Interviewer: The target is an archaeal signal peptidase I, possibly just one domain of it: MEVLKGNFNEGNEKHRGWIIGHFIDEKSPFHSKDFEIKWGRYKKGDSKISIGKNLKSETLTIMIHGRLKIIFPEYKKTFILDKEGDYLFFPKNISHSWVAEEDCMIIGIRWPSIPNDQKIV

The starting binder is this nanobody: QVQLQESGGGLVQPGGSLRLSCAASGSTISGQEVGWYRQAPGKQREPVAISDIDGYTIYAEPVKGRFTISRDNAQNKVYLQMNSLKPEDTAVYYCWLYQGRAKKRSWGQGTQVTVSS

Computed backbone of the complex, before any changes:
């Protein structure tokens, strides 16, 4: 396998922005059980309203541009990411949901990358 | 106006399989949160499987490893493959769609699944 160059804005409809993780073909250099990465582009109003949590993985969300509201109902806290470089880390077993308040671009990282690690709350 | 029509329910023996289908009209399912809920007699409607806006699939604990949600964005359909069915899976199964940009939830009419000898 040699050095690869590409563009994640092209041809990645199968996983809807998830570019690295356990769900990628095992023969791909982007397959990994150690972490998973999302190339997340959203339009205003896009959301994940079903409240879920990761049983074993930890999460880091990085804002590139736009405005993203992340909601933690158990802690009764809400965080806004709206400046380039804003980030939010949260540990395993934390219920969350989110809403894009503007068109935005984020990078999402979870580790480890485990099948069926999420639970509907 | 969004309309969701389920099909594929029926009577099946324990250990058997069924595949539910949900045809959507009035909105695309692409880029939307979609899923399946169920309601057993005398119980509240509960989530079964969700395909979130990013295409990540999430399952209720009792069905993990046995049920698989999938979608066909080109045909505007959502599926639930149910394997290794148990009597406690007996319920009416509802297709569900959330349009985040419209802040609107839509439900199908439901399809009965009965797991019995």
């Amino acid at each position: 396998m040699e050095v690869l160059k590409g563009n994640f804005n092209e041809g990645n409809e199968k996983h809807r922005g998830w570019i690295i993780g356990h769900f990628i073909d095992e023969k791909s250099p982007f397959h990994s059980k150690d972490f998973e990465i999302k190339w997340g582009r959203y339009k205003k109003g896009d959301s994940k309203i079903s409240i879920g949590k990761n049983l074993k993985s930890e999460t880091l969300t990085i804002m590139i541009h736009g405005r993203l509201k992340i909601i933690f109902p158990e802690y009764k806290k809400t965080f806004i990411l709206d400046k380039e470089g804003d980030y939010l880390f949260f540990p395993k077993n934390i219920s969350h949901s989110w809403v894009a308040e503007e068109d935005c671009m984020i990078i999402g990282i979870r580790w480890p990358s485990i099948p069926n690690d999420q639970k509907i709350v | 106006q969004v309309q969701l029509q389920e099909s594929g329910g029926g009577l099946v023996q324990p250990g058997g399989s069924l595949r539910l289908s949900c045809a959507a009209s009035g909105s695309t399912i692409s880029g939307q949160e979609v899923g399946w809920y169920r309601q057993a007699p005398g119980k509240q409607r509960e989530p079964v499987a969700i395909s979130d806006i990013d295409g990540y699939t999430i399952y209720a604990e009792p069905v993990k490893g046995r049920f698989t949600i999938s979608r066909d964005n080109a045909q505007n359909k959502v599926y639930l493959q149910m394997n290794s069915l148990k009597p406690e899976d007996t319920a009416v199964y509802y297709c569900w769609l959330y349009q985040g940009r419209a802040k609107k939830r839509s439900w199908g009419q439901g399809t009965q699944v009965t797991v019995s000898s």

How does it sit on the target?

Designer: Largely through CDR2. Numbering sequentially along each chain, binder D52 and D54 form salt bridges with target K48 and K38, while binder I53 rests against target D46 and W98. Binder Y56 meets target W18, R110 and Q118, and binder I58 lies along target Q118 to I120. In CDR1, E33 hydrogen-bonds to the target loop at I49 and S50. In CDR3, W96 and Y98 cover target I49, and R101 pairs with target D46. All structures and binding effects here are computed, not measured.

Interviewer: Would the Y56R design bind better or worse than the starting one?

Designer: Better, by prediction, so it becomes the parent, the design that further substitutions build on. The arginine keeps target W18, trades packing against R110 and Q118 for F23, and forms a salt bridge with E36. Engaging E36 and F23 plausibly outweighs the nearby positive charge of target R110.

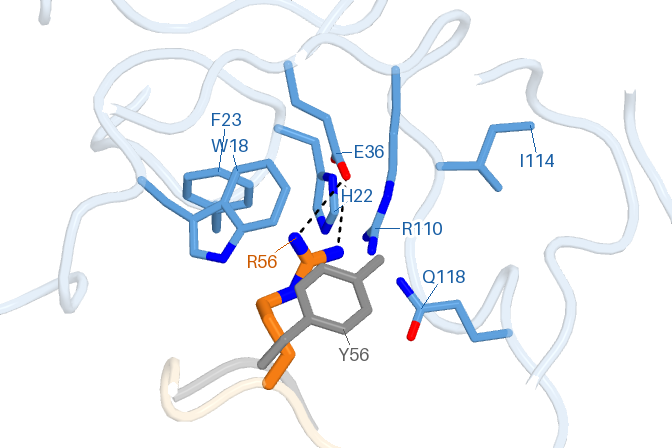
Y56R, with the old side chain gray, the new one orange, and target residues including W18, F23, E36 and R110 blue. Throughout, dashed lines are the polar contacts of just the one model drawn; some don't hold up in repeat predictions, and the text doesn't count them.

Interviewer: Is the nanobody a worse binder after E33G?

Designer: Yes, it is predicted to bind far worse. The glutamate hydrogen-bonds to the target backbone at I49 and S50, and to the S50 side chain. Glycine has no side chain to do this, and the design cannot be placed reliably on the target, which suggests that E33 is an anchor.

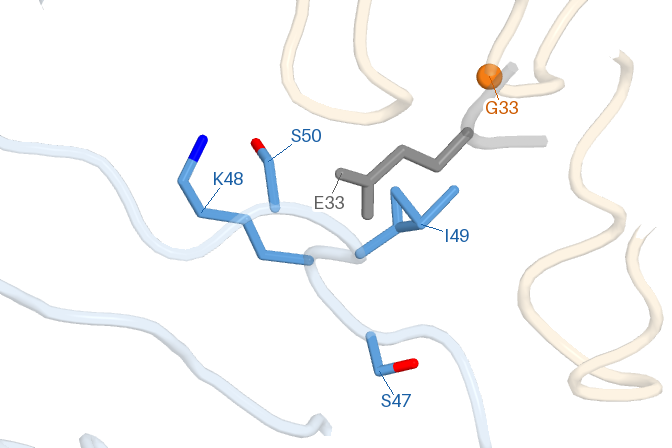
E33G beside target S47, K48, I49 and S50.

Interviewer: Is I50T+D54E+R105K going to bind worse?

Designer: Yes, worse in the prediction. Binder T50 hydrogen-bonds to target S50 but gives up the isoleucine's hydrophobic contact with I120. The longer E54 still pairs with target K38, but leaves Y42 for W18 and W98. Binder position 105 goes from grazing target I49 to no lasting contact. Losing I120 or Y42 could matter, but the effects cannot be separated.

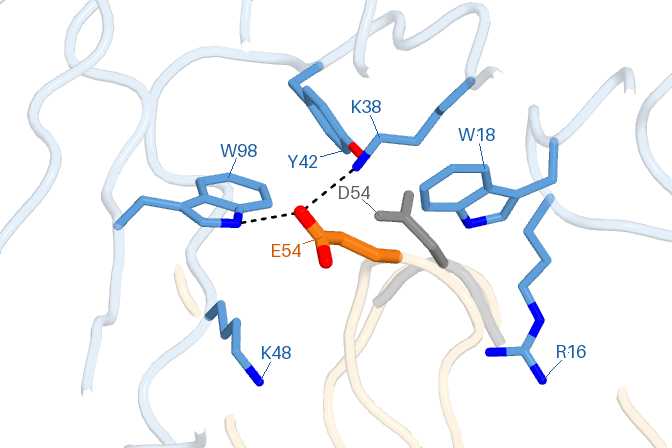
D54E among target W18, K38, Y42 and W98.

Interviewer: What does D52E+W96Y+R105T do to affinity?

Designer: It sharply reduces predicted affinity. Binder E52 preserves the salt bridge to target K48, and position 105 stays marginal. The visible loss is at binder 96, where the smaller tyrosine no longer holds target I49. That is a plausible cause, though W96Y is not tested alone.

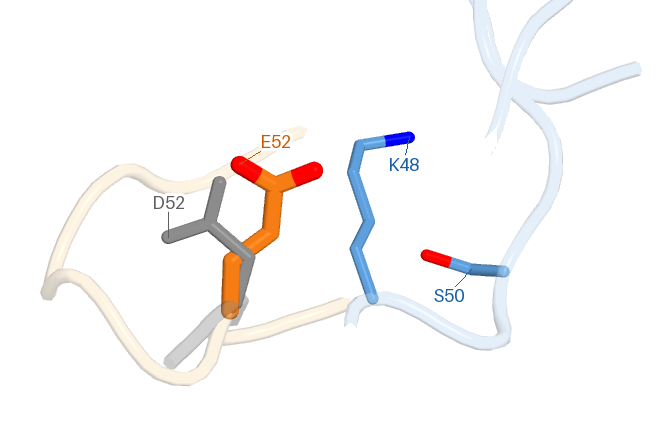
D52E beside target K48 and S50.

Interviewer: Would R101L bind better or worse than the parent?

Designer: Neither; it is modelled as about the same, and R101 stays. Leucine gives up the salt bridge to target D46 and lies against K44 and G45 instead of K43 and G45. That charge pair seems dispensable, or the new packing makes up for it.

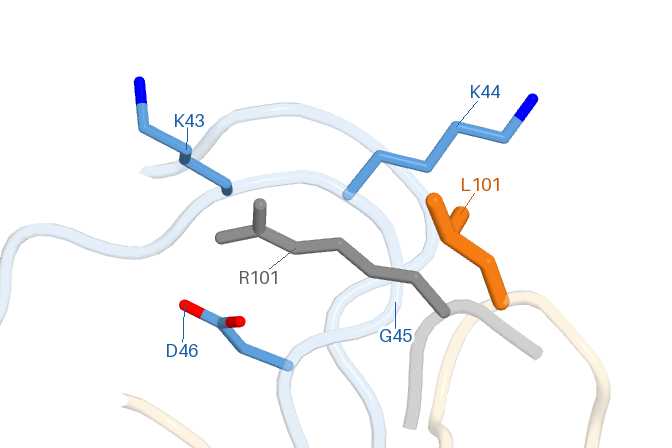
R101L along target K43 to D46.

Interviewer: Does Q32R make it a worse binder?

Designer: No, predicted binding is about the same. Neither glutamine nor arginine makes a lasting contact with the target here. Some contacts elsewhere drop away without evident cost, and the parent is unchanged.

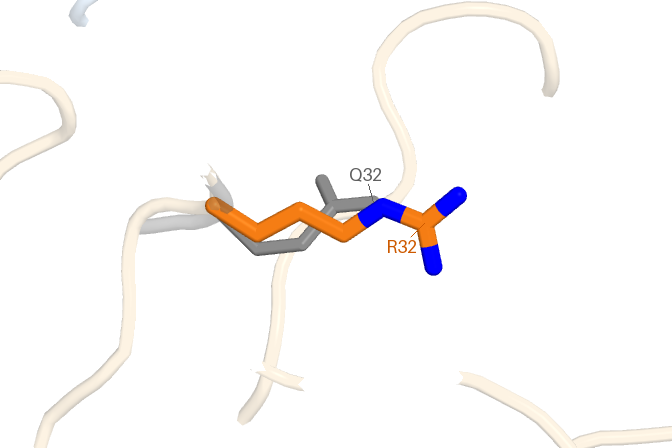
Q32R, with no target residue near enough to draw.

Interviewer: Is R56K going to bind worse?

Designer: No, it is expected to bind about equally. Lysine reproduces the arginine's packing against target W18 and F23 and its salt bridge to E36. Either long, positively tipped side chain appears to serve, and the parent keeps arginine.

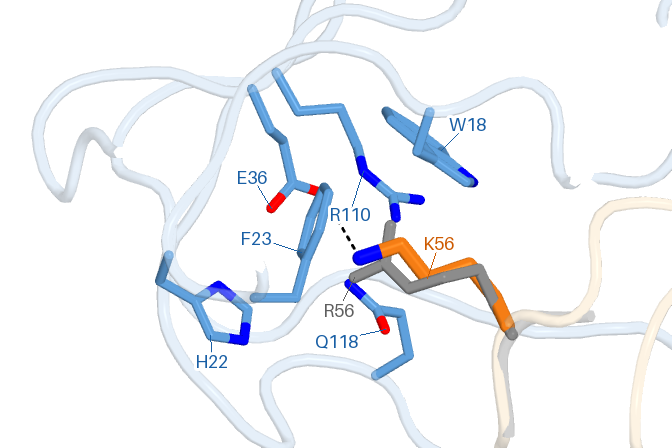
R56K near target W18, F23, E36 and R110.

Interviewer: What does T57P do to affinity?

Designer: It raises predicted affinity, and joins Y56R in the parent. Neither residue steadily touches the target, so direct contacts do not explain the gain. Proline restricts the backbone and may hold CDR2 in a useful shape. Nearby, binder D54 shifts its packing from target K38 to W18.

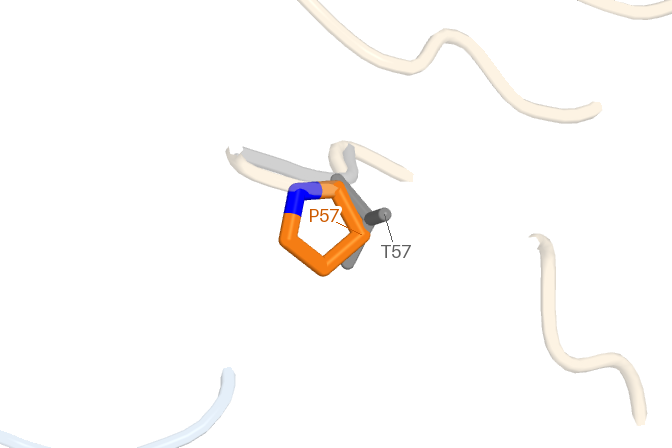
T57P, with no target residue within drawing range.

Interviewer: Would I58L+Y59F+R105F bind better or worse than that parent?

Designer: About the same, by prediction, so none is kept. Binder L58 retains target Q118 and I120 but loses K119. Binder F59 keeps the backbone hydrogen bond to target I120 and adds another to Q118, while binder K64 loses its own bond to Q118. F105, like the arginine, only brushes target I49. The gains and losses may cancel.

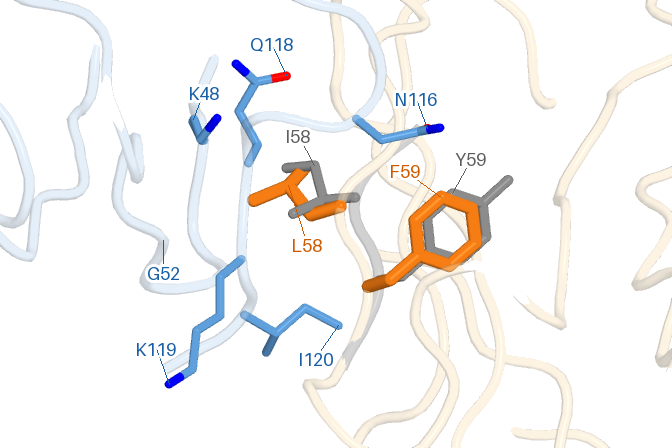
I58L+Y59F beside target N116, Q118, K119 and I120.

Interviewer: Is it a worse binder after I53H?

Designer: Yes, far worse in the prediction. Isoleucine fits against target Y42, D46 and W98. Histidine keeps Y42 and D46 and makes hydrogen bonds to D46 and, through its backbone, target R16, but it loses W98. This aromatic patch probably values a well-fitting hydrophobic side chain above extra polar bonds.

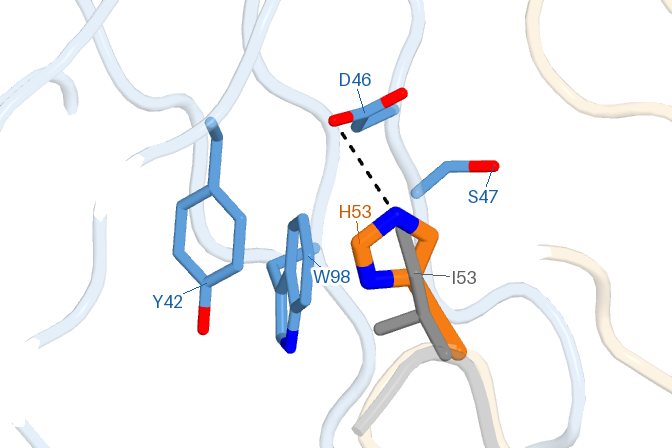
I53H among target Y42, D46, S47 and W98.

Interviewer: Is I58E+Y59W+Q99R going to bind worse?

Designer: No, it is predicted to bind better, and all three enter the parent. Binder E58 still lies against target Q118 and I120, and takes over the salt bridge to target K48 from binder D52. Where Y59 offers only a backbone bond to target I120, W59 also spreads over L55, N116, Q118 and K119 and hydrogen-bonds to the backbone of N116 and Q118. Binder position 99 stays out of steady contact. E58 and W59 are the likely contributors, though neither is isolated.

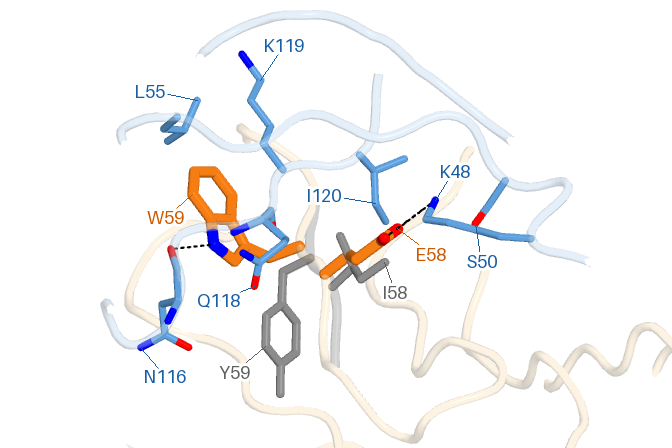
I58E+Y59W with target K48, L55, N116 and Q118 to I120.

Interviewer: What does I50V+R56H+R101S do to affinity?

Designer: It reduces computed affinity. Binder H56 keeps target W18 and hydrogen-bonds to R110, but loses F23 and E36. S101 lets go of the target loop from K43 to D46, while V50 retains target I120 and adds S50. Binder W96 also slips off target I49. Any of these losses could contribute.

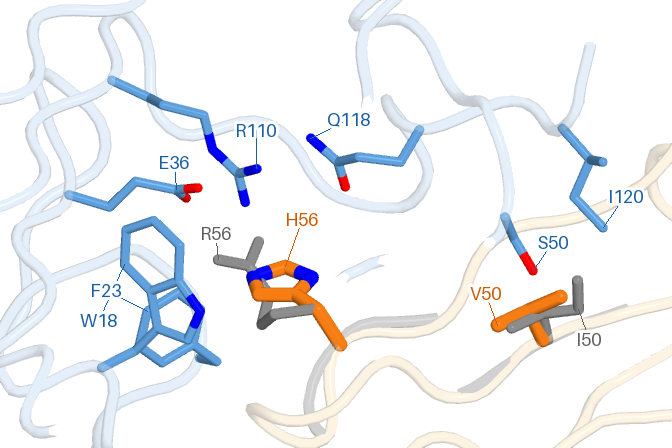
I50V+R56H with target W18, F23, E36, S50, R110 and I120.

Interviewer: Would R105G bind better or worse than the parent?

Designer: Neither; the prediction is about level, and R105 stays. The arginine only skims target I49, so glycine has little contact to lose.

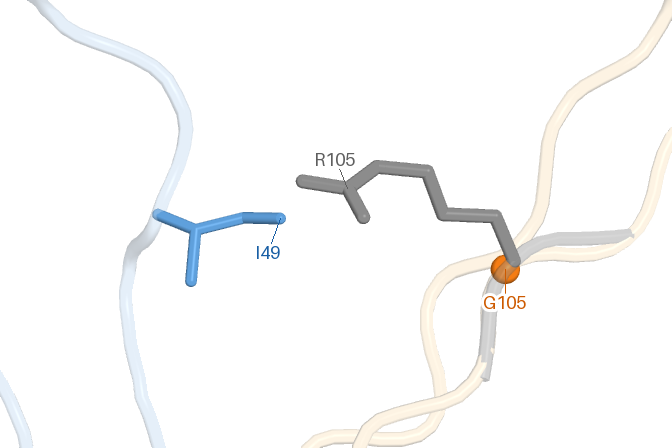
R105G near target I49.

Interviewer: Is it a worse binder after the reversion R56Y?

Designer: No, it is modelled to bind about the same, and the parent keeps arginine. Unlike in the starting design, tyrosine now reaches target F23 and hydrogen-bonds to E36, besides touching W18, R110 and Q118. Engaging E36 and F23 may therefore matter more than carrying a charge. A substitution's effect can depend on the rest of the binder.

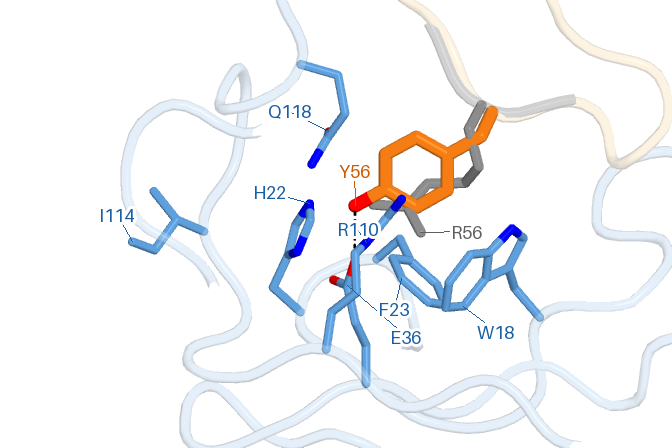
R56Y among target W18, F23, E36, R110 and Q118.

Interviewer: Is Y98D going to bind worse?

Designer: Yes, far worse by prediction. Aspartate still touches target I49, but it puts a small charged group where an aromatic ring covers that hydrophobic side chain. Binder W96 loses I49 too, suggesting that the two CDR3 aromatics work together.

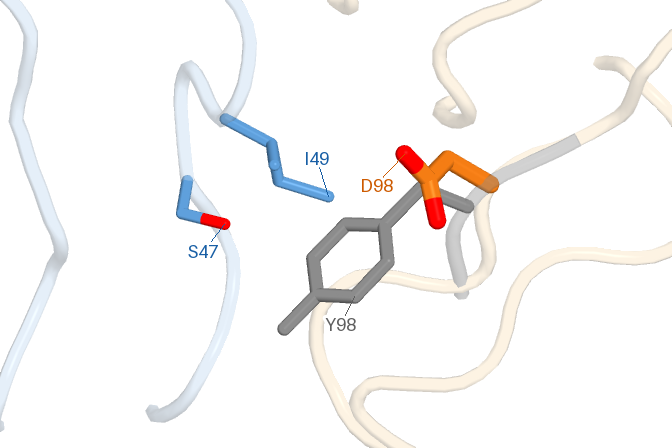
Y98D beside target S47 and I49.

Interviewer: What does D54W do to affinity?

Designer: It lowers predicted affinity. Tryptophan touches a broader patch, adding target G17, G40 and R41, but sacrifices the salt bridge to K38 and the hydrogen bond to Y42. Binder I53 also loses target Y42. The extra surface apparently cannot replace well-matched polar contacts.

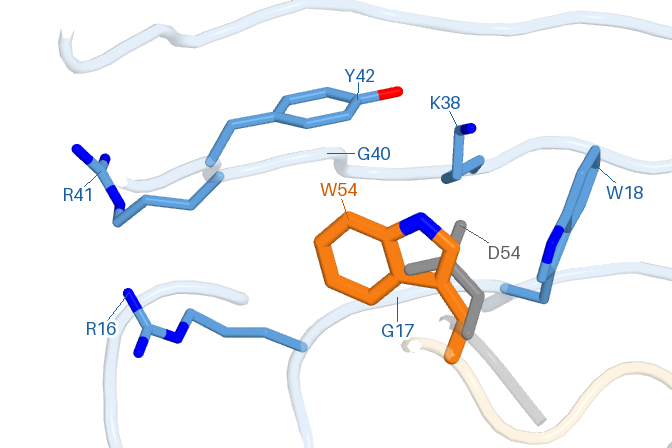
D54W with target G17, W18, K38, G40, R41 and Y42.

Interviewer: Would E33D+Y98F+G100E bind better or worse than the parent?

Designer: It is predicted to be far worse, with no dependable placement from which to read new contacts. The shorter D33 may fail to reach the target backbone at I49 and S50, and E100 may crowd target G45 and S47, which glycine just brushes. F98 retains a ring that could cover target I49. The result echoes E33G, but no single substitution can be blamed.

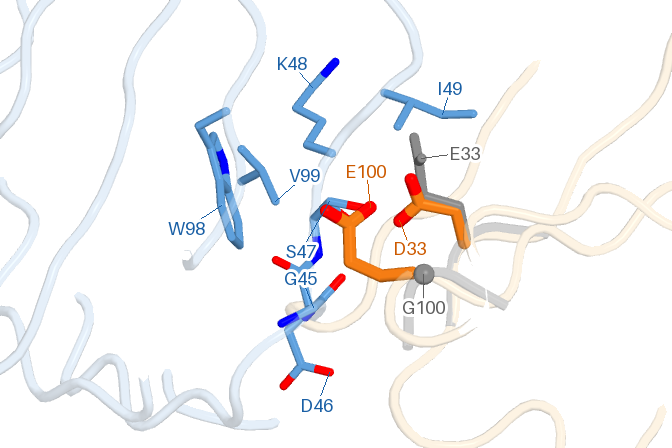
E33D+G100E laid onto the parent's pose, near target G45 to I49 and W98.

Interviewer: Is it a worse binder after D54N+R56N+G100S?

Designer: Yes, it is expected to bind worse. Binder N54 hydrogen-bonds to target K38 and Y42 but lacks the salt bridge. N56 loses target E36 and F23 and scarcely reaches W18. S100 adds hydrogen bonds to the target backbone at G45 and S47, seemingly too little to compensate.

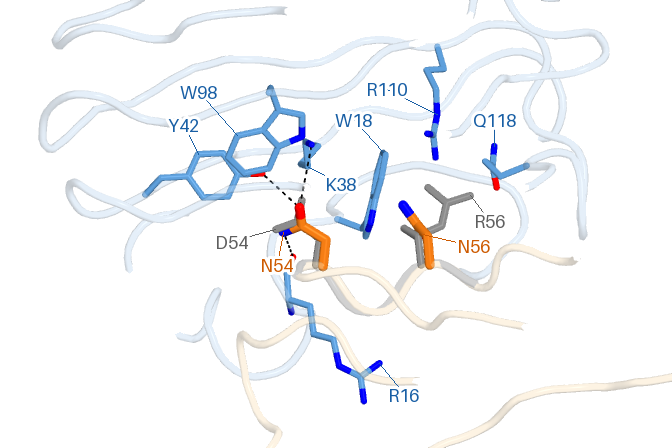
D54N+R56N with target W18, K38, Y42 and R110.

Interviewer: Which design comes out best overall?

Designer: The one carrying Y56R+T57P+I58E+Y59W+Q99R. It is predicted to bind far better than the start, with a confidently modelled interface that also pairs framework E61 with target K119. Its sequence is: QVQLQESGGGLVQPGGSLRLSCAASGSTISGQEVGWYRQAPGKQREPVAISDIDGRPEWAEPVKGRFTISRDNAQNKVYLQMNSLKPEDTAVYYCWLYRGRAKKRSWGQGTQVTVSS

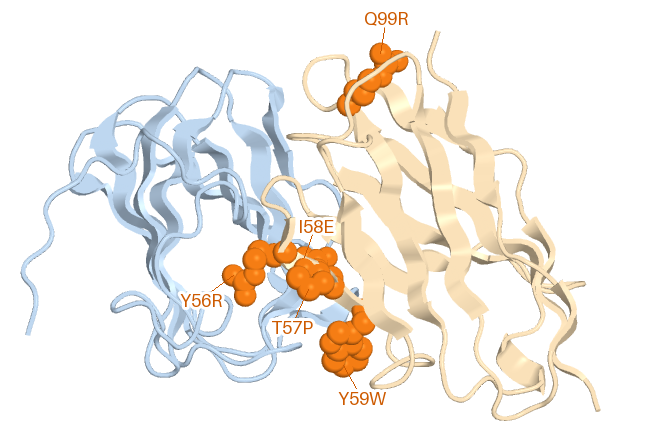
The whole final complex, with the target pale blue, the binder pale orange, and side chains that differ from the start as orange spheres.

Interviewer: So what does this target want from a binder?

Designer: The predictions favor glutamate at binder 33 to hold the target backbone at I49 and S50, and aromatics at binder 96 and 98, here tryptophan and tyrosine, over target I49. In CDR2, they favor hydrophobic isoleucine at 53 against target Y42 and W98, and aspartate at 54 for target K38 and Y42. Binder 56 does best reaching target W18, F23 and E36, as arginine, lysine or, in the later parent, tyrosine can. Proline at 57 helps without direct contact. Glutamate at 58 and tryptophan at 59, favored as part of a group, engage target K48 and the stretch from N116 to I120.

Binder positions 32 and 105 look tolerant, and 101 accepts leucine. The predictions argue against stripping the side chain from binder 33, putting histidine at 53 or aspartate at 98, and trading the charge at 54 for bulk. Shorter side chains at 33, 56 and 96 also fare poorly, though only combined substitutions show it.